Designing a minibinder against a bacterial DUF559 domain

The target is a bacterial DUF559 domain-containing protein, or possibly one domain of it.

Target sequence: MIKIYNSKEEKNKRKNLRNNATPQEVILWSRLRRNGLGYKFRRQESIGKYIVDFYCPEKKLIVEIDGWRHKENETYDNDRTTYLESLGLKILRFWNNEVNDNLEGVILRIEEHLE

The binder has 65 residues, forming two helices joined by an acidic loop.

Starting design: QQQQKDEERKEIEMQLRYLEYFLKKEEKYAKSHHGDYDDDDEEDDEELMKIIKKMIKMLKKILQQ

Structure prediction before any mutation:
């Protein structure tokens, strides 16, 4: 089991992220919540010093929706990916437009990693 | 450019349809399945519905600009 750090400061940070969710995050969560794909997902979960969009502990699968902001944060994203993968976690990333335009394809790709 | 703005408006309208449909389904589910599956999920559901309502309001304001 991945140890999740949950200090008061991180709890406030997660609450702020949940309150500022994008439509794509909400739309995807509507399909993942309540074991919608057969496994439990958590939203805006803390793993180490990083917060991830969606996380399935049983399958060690992170699912994230990426926007245009990655140009400015390439080094941070590489360090984050390296850290999360070092814990044995797999990361699936989708663009906002993939969720908007091809939600069923996004779901199929997620399901492939849950099997 | 005006073409890009038109595409962004169409995207927002599709998002609104998704969110409004999802909100209606969740309100119906909450009435018929009150507290029947998972207490932790119930608390998250209430917060999610608040977020969805705020998001719908925000997106509608954007469309009126």
């Amino acid at each position: 089991m991945i140890k999740i750090y949950n200090s008061k400061e991180e709890k406030n940070k997660r609450k702020n992220l949940r309150n500022n969710a994008t439509p794509q995050e909400v739309i995807l969560w509507s399909r993942l919540r309540r074991n919608g794909l057969g496994y439990k997902f958590r939203r805006q979960e803390s793993i180490g010093k990083y917060i991830v969009d969606f996380y399935c502990p049983e399958k060690k699968l992170i699912v994230e929706i990426d926007g245009w902001r990655h140009k400015e944060n390439e080094t941070y994203d590489n360090d984050r990916t390296t850290y999360l993968e070092s814990l044995g976690l797999k990361i699936l990333r989708f663009w906002n437009n993939e969720v908007n335009d091809n939600l069923e394809g996004v779901i199929l790709r997620i399901e492939e990693h849950l099997e | 450019q005006q073409q890009q703005k038109d595409e962004e408006r169409k995207e927002i309208e599709m998002q609104l349809r998704y969110l409004e449909y999802f909100l209606k389904k969740e309100e119906k589910y909450a009435k018929s399945h009150h507290g029947d599956y998972d207490d932790d999920d119930e608390e998250d559901d209430e917060e999610l519905m608040k977020i969805i309502k705020k998001m719908i309001k925000m997106l509608k304001k954007i469309l009126q600009q």

The site is largely helical. It includes the target's stretch from Pro23 to Arg34, where nonpolar Val26, Ile27 and Trp29 precede basic Arg33 and Arg34, and a patch around Asn100, Asp101 and Leu103. All structures and outcomes here come from computation, and none has been measured experimentally. Each mutant is made from, and compared with, the best design so far, called the template. Substitutions are always in the binder.

1. In p.Glu11Gln/p.Leu48Met/p.Lys50Arg/p.Met55Phe, the original Glu11 hydrogen-bonds to target Asn100 but lies near like-charged Asp101. Leu48 rests on target Trp29 and Arg33, Met55 covers target Ala21, Thr22, Pro23 and Val26, and Lys50 has no stable partner. The mutant is a better predicted binder and becomes the template. The pose shifts: Gln11 only grazes the target, Met48 adds target Ser30, Phe55 keeps the same partners and Arg50 stays free. Relief of charge repulsion and fuller packing may both contribute.

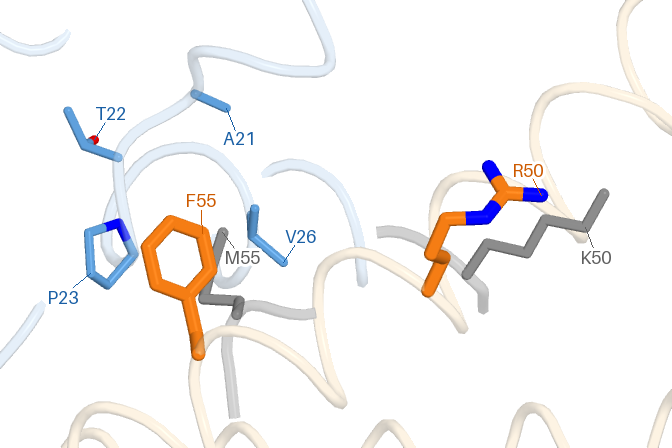
The p.Met55Phe/p.Lys50Arg substitutions with target Ala21, Thr22, Pro23 and Val26; old side chains are gray, new ones orange and target residues blue. Only one of the repeated predictions is pictured each time, with dashes for its possible hydrogen bonds; some don't hold up in repeat predictions, and the text doesn't count them.

2. The pair p.Asp40Glu/p.Asp44Glu lengthens two loop acids. Asp40 forms a salt bridge with target Lys11, while Asp44 packs against and hydrogen-bonds to target Trp29 and pairs with Arg33 and Arg43. The predicted effect is strongly negative. No reliable pose emerges, so contacts cannot explain why such conservative changes cost so much.

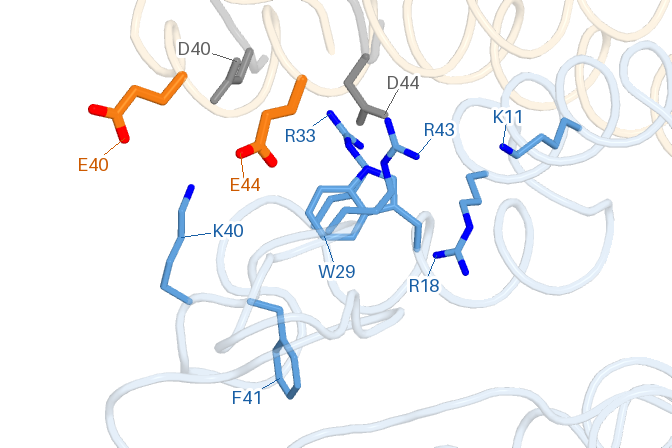
The p.Asp40Glu/p.Asp44Glu substitutions with target residues including Lys11, Trp29, Arg33 and Arg43.

3. With p.Asp44Ile/p.Asp45Glu/p.Phe55Tyr, the changes fall on Asp44, which holds target Trp29, Arg33 and Arg43; Asp45, paired with target Arg33 and Arg34; and Phe55, lying over target Pro23 and Val26. This mutant badly underperforms in silico and cannot be placed with confidence. Removing an acid beside arginines, or bringing a hydroxyl to a largely nonpolar patch, could be responsible.

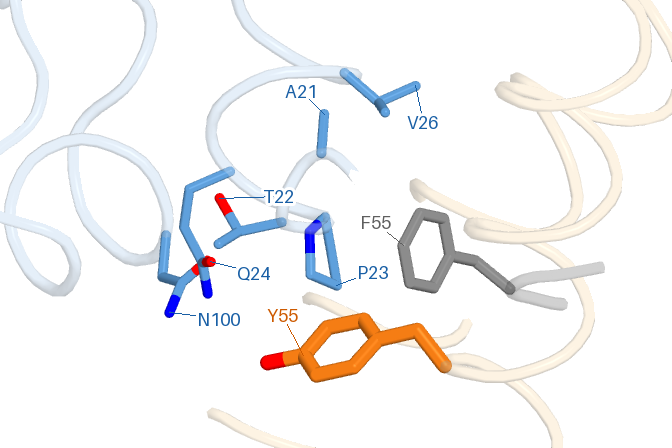
The p.Phe55Tyr substitution with target residues including Ala21, Thr22, Pro23 and Val26.

4. The substitutions p.Lys25Glu/p.Glu43Asn replace Lys25, which has no lasting target contact, and Glu43, which pairs with target Lys11. Together they are predicted to stabilize the complex, and both are carried forward. Neither new residue engages the target consistently, so the contacts leave the gain unexplained.

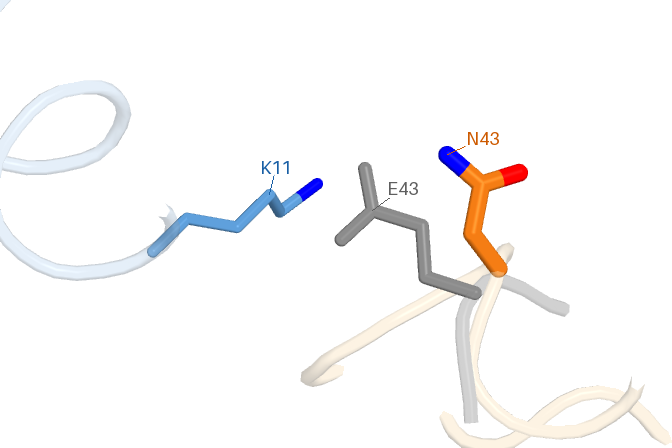
The p.Glu43Asn substitution with target Lys11.

5. On its own, p.Ile51Leu reshapes a second-helix residue that leans on target Val26. The mutant outperforms the template in silico and replaces it. Leu51 still meets Val26. Elsewhere, binder Gln15 gains a hydrogen bond to target Gln24, and binder Asp44 trades target Arg43 for Trp29. Leucine suits helices better than the beta-branched isoleucine and may let the binder settle more comfortably.

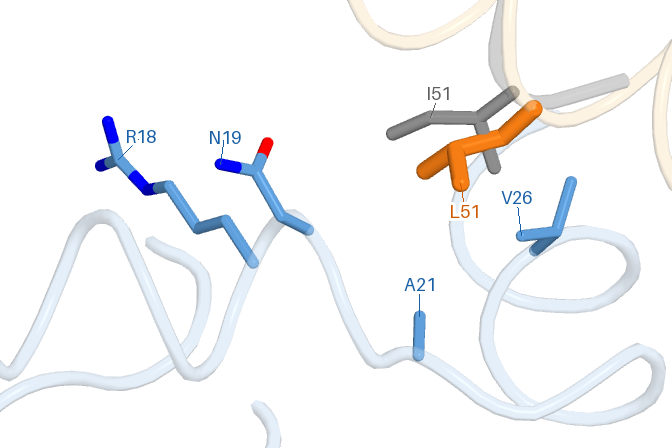
The p.Ile51Leu substitution with target Arg18, Asn19, Ala21 and Val26.

6. Next comes p.Met14Leu/p.Tyr18Gln/p.Asp44Glu. Met14 brushes target Asn100 and Asp101, and Asp44 holds target Trp29 and Arg33. Tyr18 packs against target Ile27, Asn100 and Leu103 and hydrogen-bonds to the Leu103 backbone. The result is a much poorer predicted binder. Leu14 packs more closely and Glu44 preserves the old contacts, but Gln18 retains only Ile27. The uncompensated loss of the ring's contacts is the likeliest cause.

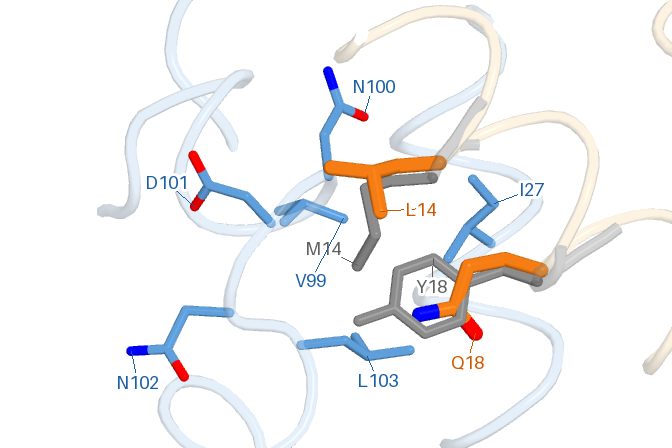
The p.Met14Leu/p.Tyr18Gln substitutions with target residues including Ile27, Asn100, Asp101 and Leu103.

7. The single substitution p.Glu26Ala removes a first-helix acid that bridges target Arg33 and Arg34. Its predicted effect is negative. Ala26 makes no sustained contact, which suggests that pairing a carboxylate with these arginines supports the complex.

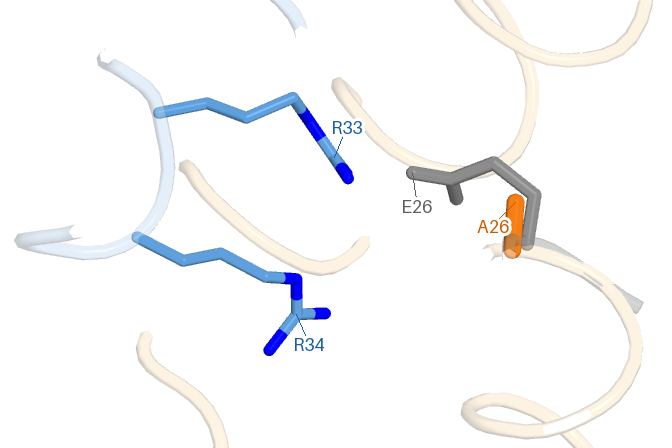
The p.Glu26Ala substitution with target Arg33 and Arg34.

8. In p.Gln11His/p.Leu19Trp, rings replace Gln11, now hydrogen-bonded to target Asn100 and Asp101, and Leu19, which touches target Ile27. The change is predicted to destabilize the complex severely. Trp19 spreads over target Pro23, Val26 and Ile27, but the pose moves, His11 disengages and binder Gln15 loses target Gln24 and Ile27. The bulky indole may push the helix away from its polar partners, though histidine could also be at fault.

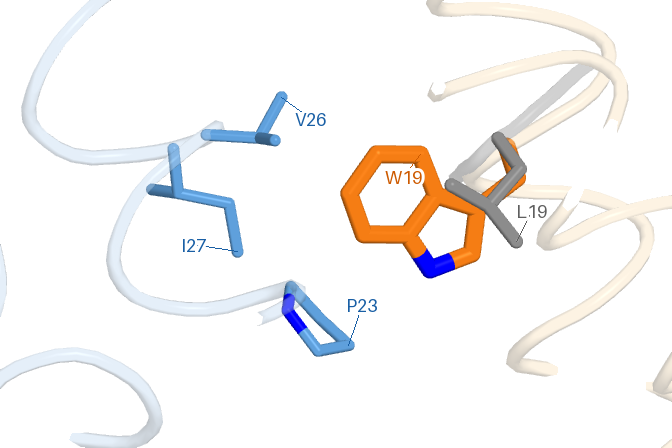
The p.Leu19Trp substitution with target Pro23, Val26 and Ile27, the old binder laid onto the new pose.

9. The p.Lys28Gln substitution neutralizes a first-helix lysine with no regular target partner. Predicted binding is essentially unchanged, and the template stays. Gln28 is equally detached, consistent with a position outside the interface.

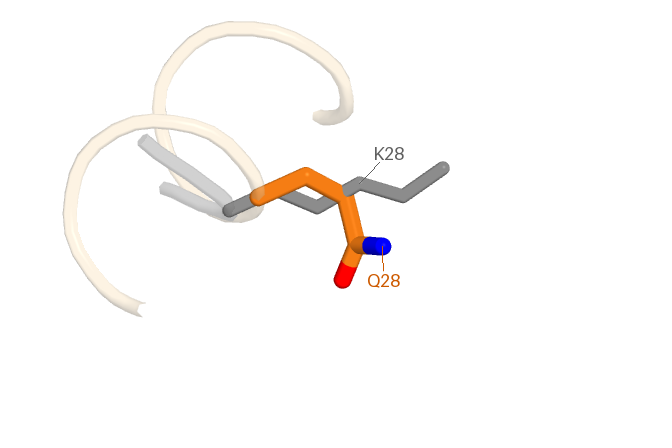
The p.Lys28Gln substitution, with no target residue near enough to draw.

10. Both helices change in p.Tyr18Glu/p.Met48Gly. Tyr18 lies against target Ile27, Asn100 and Leu103, and Met48 spans target Val26, Trp29, Ser30 and Arg33. The mutant is a far poorer predicted binder, with no dependable pose. Glutamate probably fits badly on a partly nonpolar surface, while glycine removes packing and tends to weaken helices; their shares cannot be separated.

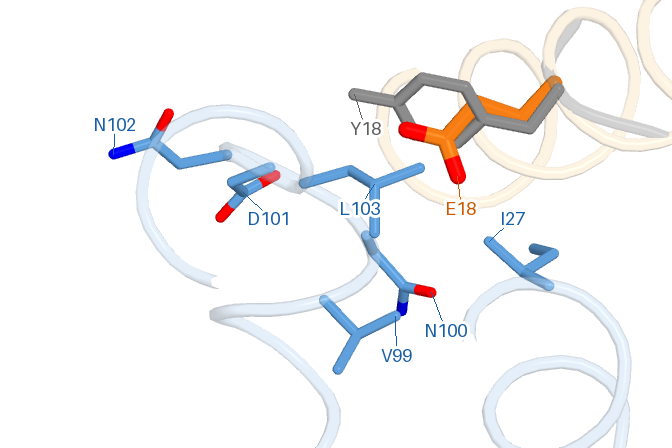
The p.Tyr18Glu substitution with target residues including Ile27, Asn100 and Leu103, the mutant laid onto the earlier design's pose.

11. The pair p.Phe22Leu/p.Asp44Tyr alters Phe22, which sits among target Ile27, Ser30, Arg31 and Leu103, and Asp44, the partner of target Trp29 and Arg33. In silico it underperforms by a wide margin. Leu22 reaches only Ser30. Tyr44 finds target Arg18, Trp29 and Arg43 but gives up the Arg33 salt bridge, and binder Gln11 loses its hydrogen bonds. The new contacts apparently cannot make up for the lost packing and polar pairing.

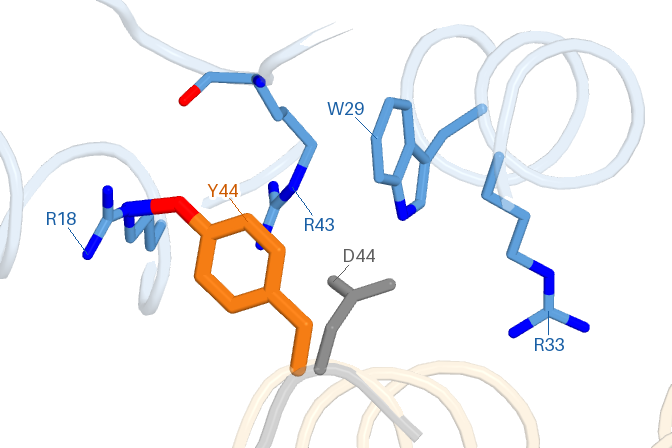
The p.Asp44Tyr substitution with target Arg18, Trp29, Arg33 and Arg43.

12. In p.Tyr18His/p.Asp45Glu/p.Ile52Tyr, the outgoing Tyr18 covers target Ile27, Asn100 and Leu103, Asp45 pairs with target Arg33 and Arg34, and Ile52 just skims target Val26 and Ser30. The predicted effect is positive, and all three enter the template. His18 keeps the packing and moves its hydrogen bond to the Asn100 backbone. Tyr52 packs on Val26 and hydrogen-bonds to Ser30, while Glu45 scarcely reaches the arginines. Tyr52 plausibly fills underused space, although no mutant isolates it.

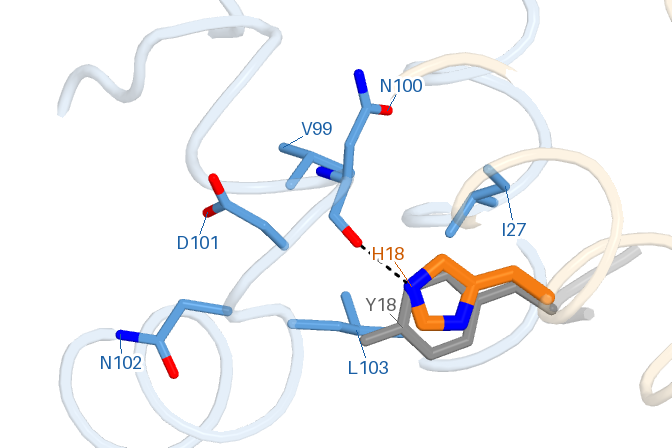
The p.Tyr18His substitution with target residues including Ile27, Asn100 and Leu103.

13. Two arginines arrive with p.Glu42Arg/p.Met48Arg, replacing Glu42, which has no steady partner, and Met48, which rests on target Trp29 and Arg33. The mutant underperforms in silico. Arg42 remains free, and Arg48 keeps the packing but brings its charge close to Arg33. Repulsion from this basic face is a reasonable explanation.

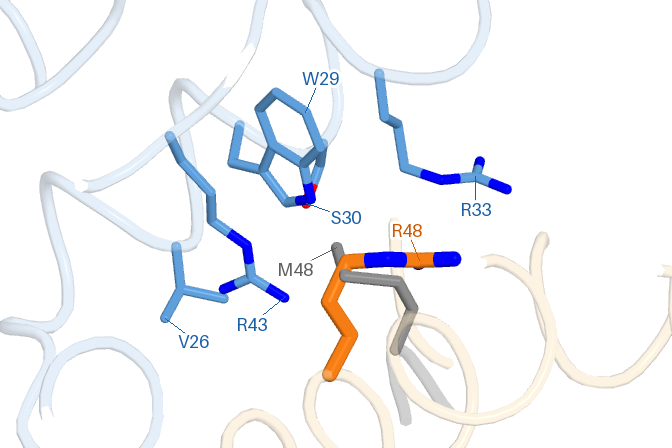
The p.Met48Arg substitution with target Val26, Trp29, Ser30, Arg33 and Arg43.

14. The combination p.His18Asn/p.Glu42Gln/p.Glu45Gln/p.Leu51Tyr changes His18, lying on target Ile27, Asn100 and Leu103; the unpaired Glu42; Glu45, at the fringe of target Arg33 and Arg34; and Leu51, on target Val26. Predicted binding stays about level, so none is kept. Asn18 touches only Ile27, and the glutamines add nothing. Tyr51 keeps Val26, packs on target Ala21 and hydrogen-bonds to its backbone, perhaps offsetting the loss at position 18.

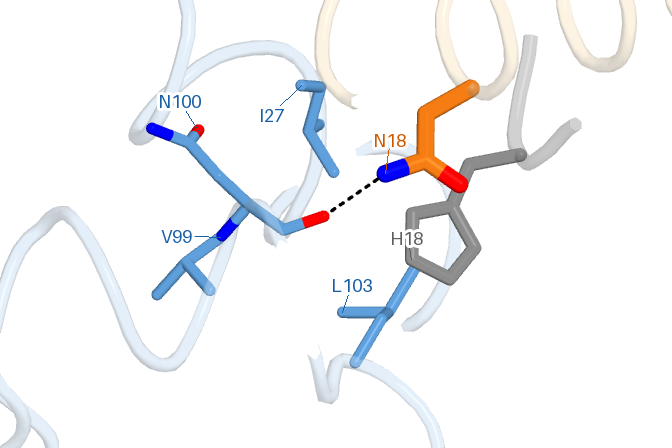
The p.His18Asn substitution with target Ile27, Val99, Asn100 and Leu103.

15. With p.His18Leu/p.Asp44Val, nonpolar residues replace His18, hydrogen-bonded to the target Asn100 backbone, and Asp44, bonded to target Trp29, Arg33 and Arg43. The pair is predicted to destabilize the complex. Leu18 packs on target Ile27 and Asn100 but loses Leu103 and the hydrogen bond, and Val44 hardly meets its neighbors. These losses seem to outweigh new salt bridges elsewhere in the binder's loop.

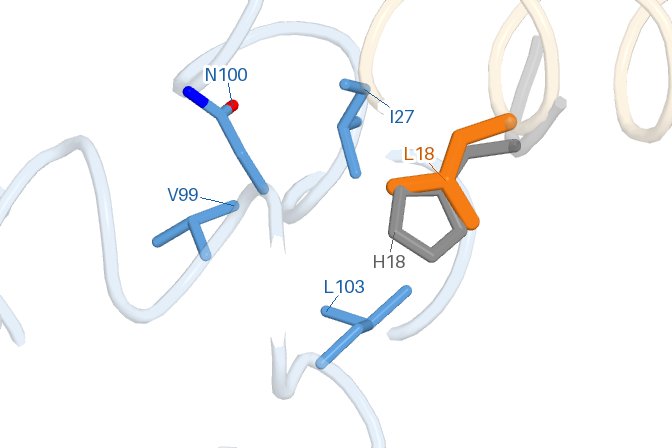
The p.His18Leu substitution with target Ile27, Val99, Asn100 and Leu103.

16. Here p.Asp44Glu stands alone, extending the acid that engages target Trp29, Arg33 and Arg43. The predicted effect is neutral, and Asp44 stays. Glu44 keeps the hydrogen bond and both salt bridges and adds packing. Either acid appears to serve, which points toward the accompanying substitutions in mutants 2 and 6, although their templates differed.

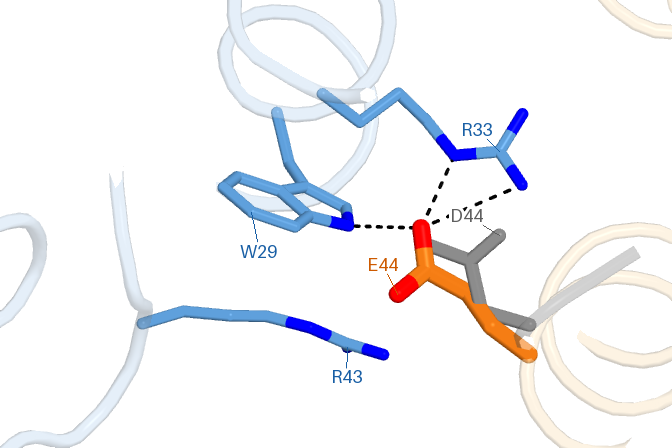
The p.Asp44Glu substitution with target Trp29, Arg33 and Arg43.

17. The set p.Lys10Arg/p.Met14Leu/p.Leu59Tyr involves Met14, which touches target Asn100, and Lys10 and Leu59, neither in regular contact. The mutant performs about like the template in silico and is not adopted. Arg10 pairs with target Asp101, Leu14 packs on Asn100 and Asp101, and Tyr59 reaches target Pro23. These contacts may be too exposed to add much.

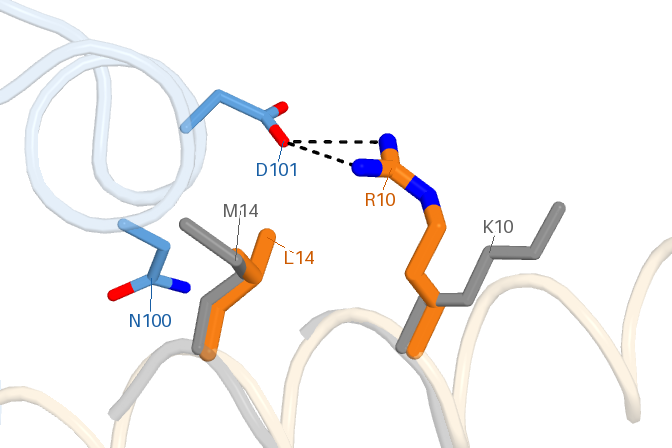
The p.Lys10Arg/p.Met14Leu substitutions with target Asn100 and Asp101.

18. In p.Gln2Asn/p.Asp44Glu/p.Leu59Tyr, Gln2 and Leu59 start without stable partners, while Asp44 holds target Trp29, Arg33 and Arg43. Predicted binding hardly moves, and the template stands. Asn2 stays free, Glu44 preserves its network and Tyr59 meets target Pro23, while binder His18 loses its packing on target Asn100. Extra contact at the rim again seems to bring no net benefit.

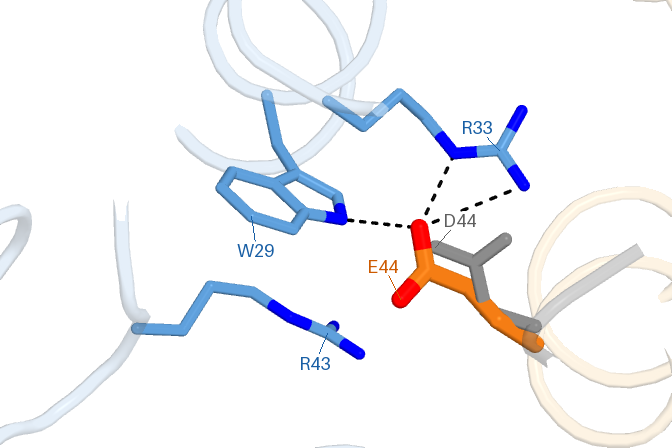
The p.Asp44Glu substitution beside target Trp29, Arg33 and Arg43.

The best design overall is mutant 12, which also carries the substitutions of mutants 1, 4 and 5. It is a far better predicted binder than the starting design, and its interface is modelled with confidence.

Final design: QQQQKDEERKQIEMQLRHLEYFLKEEEKYAKSHHGDYDDDDENDEEEMMRLYKKFIKMLKKILQQ

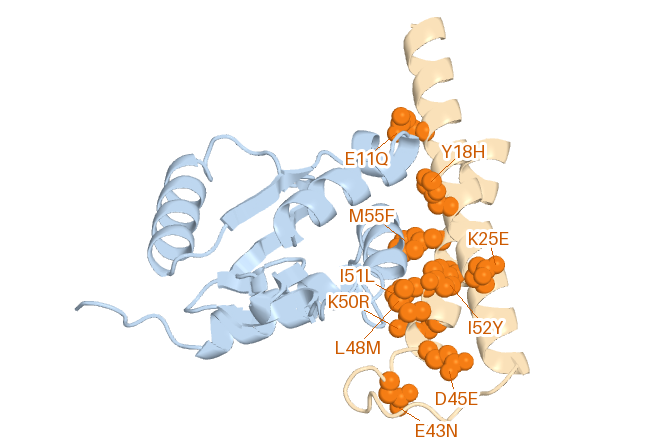
The whole final complex, with the target pale blue, the binder pale orange and side chains that differ from the start as orange spheres.

The predictions favor a binder that covers the target's nonpolar residues and meets its arginines with acids. On the first helix, they favor Phe22 and a ring at position 18, preferably one able to hydrogen-bond, over target Ile27 and Leu103. Neutral, polar Gln11 and Gln15 suit target Asn100, Asp101 and Gln24. On the second helix, Met48 rests on target Trp29, while Leu51, Tyr52 and Phe55 surround target Val26, with Tyr52 also bonding to Ser30. The basic face calls for binder Glu26 against target Arg33 and Arg34, and either acid at binder position 44 against target Trp29, Arg33 and Arg43.

The predictions disfavor removing those acids, placing positive charge or glycine at binder position 48, shrinking Phe22, crowding position 19, or giving up the ring at position 18 without compensation. Only the benefit of Leu51 and the cost of losing Glu26 are isolated; the other gains and losses are inferred from combined substitutions. Added contacts from binder positions 10, 14 and 59 bring no evident predicted gain.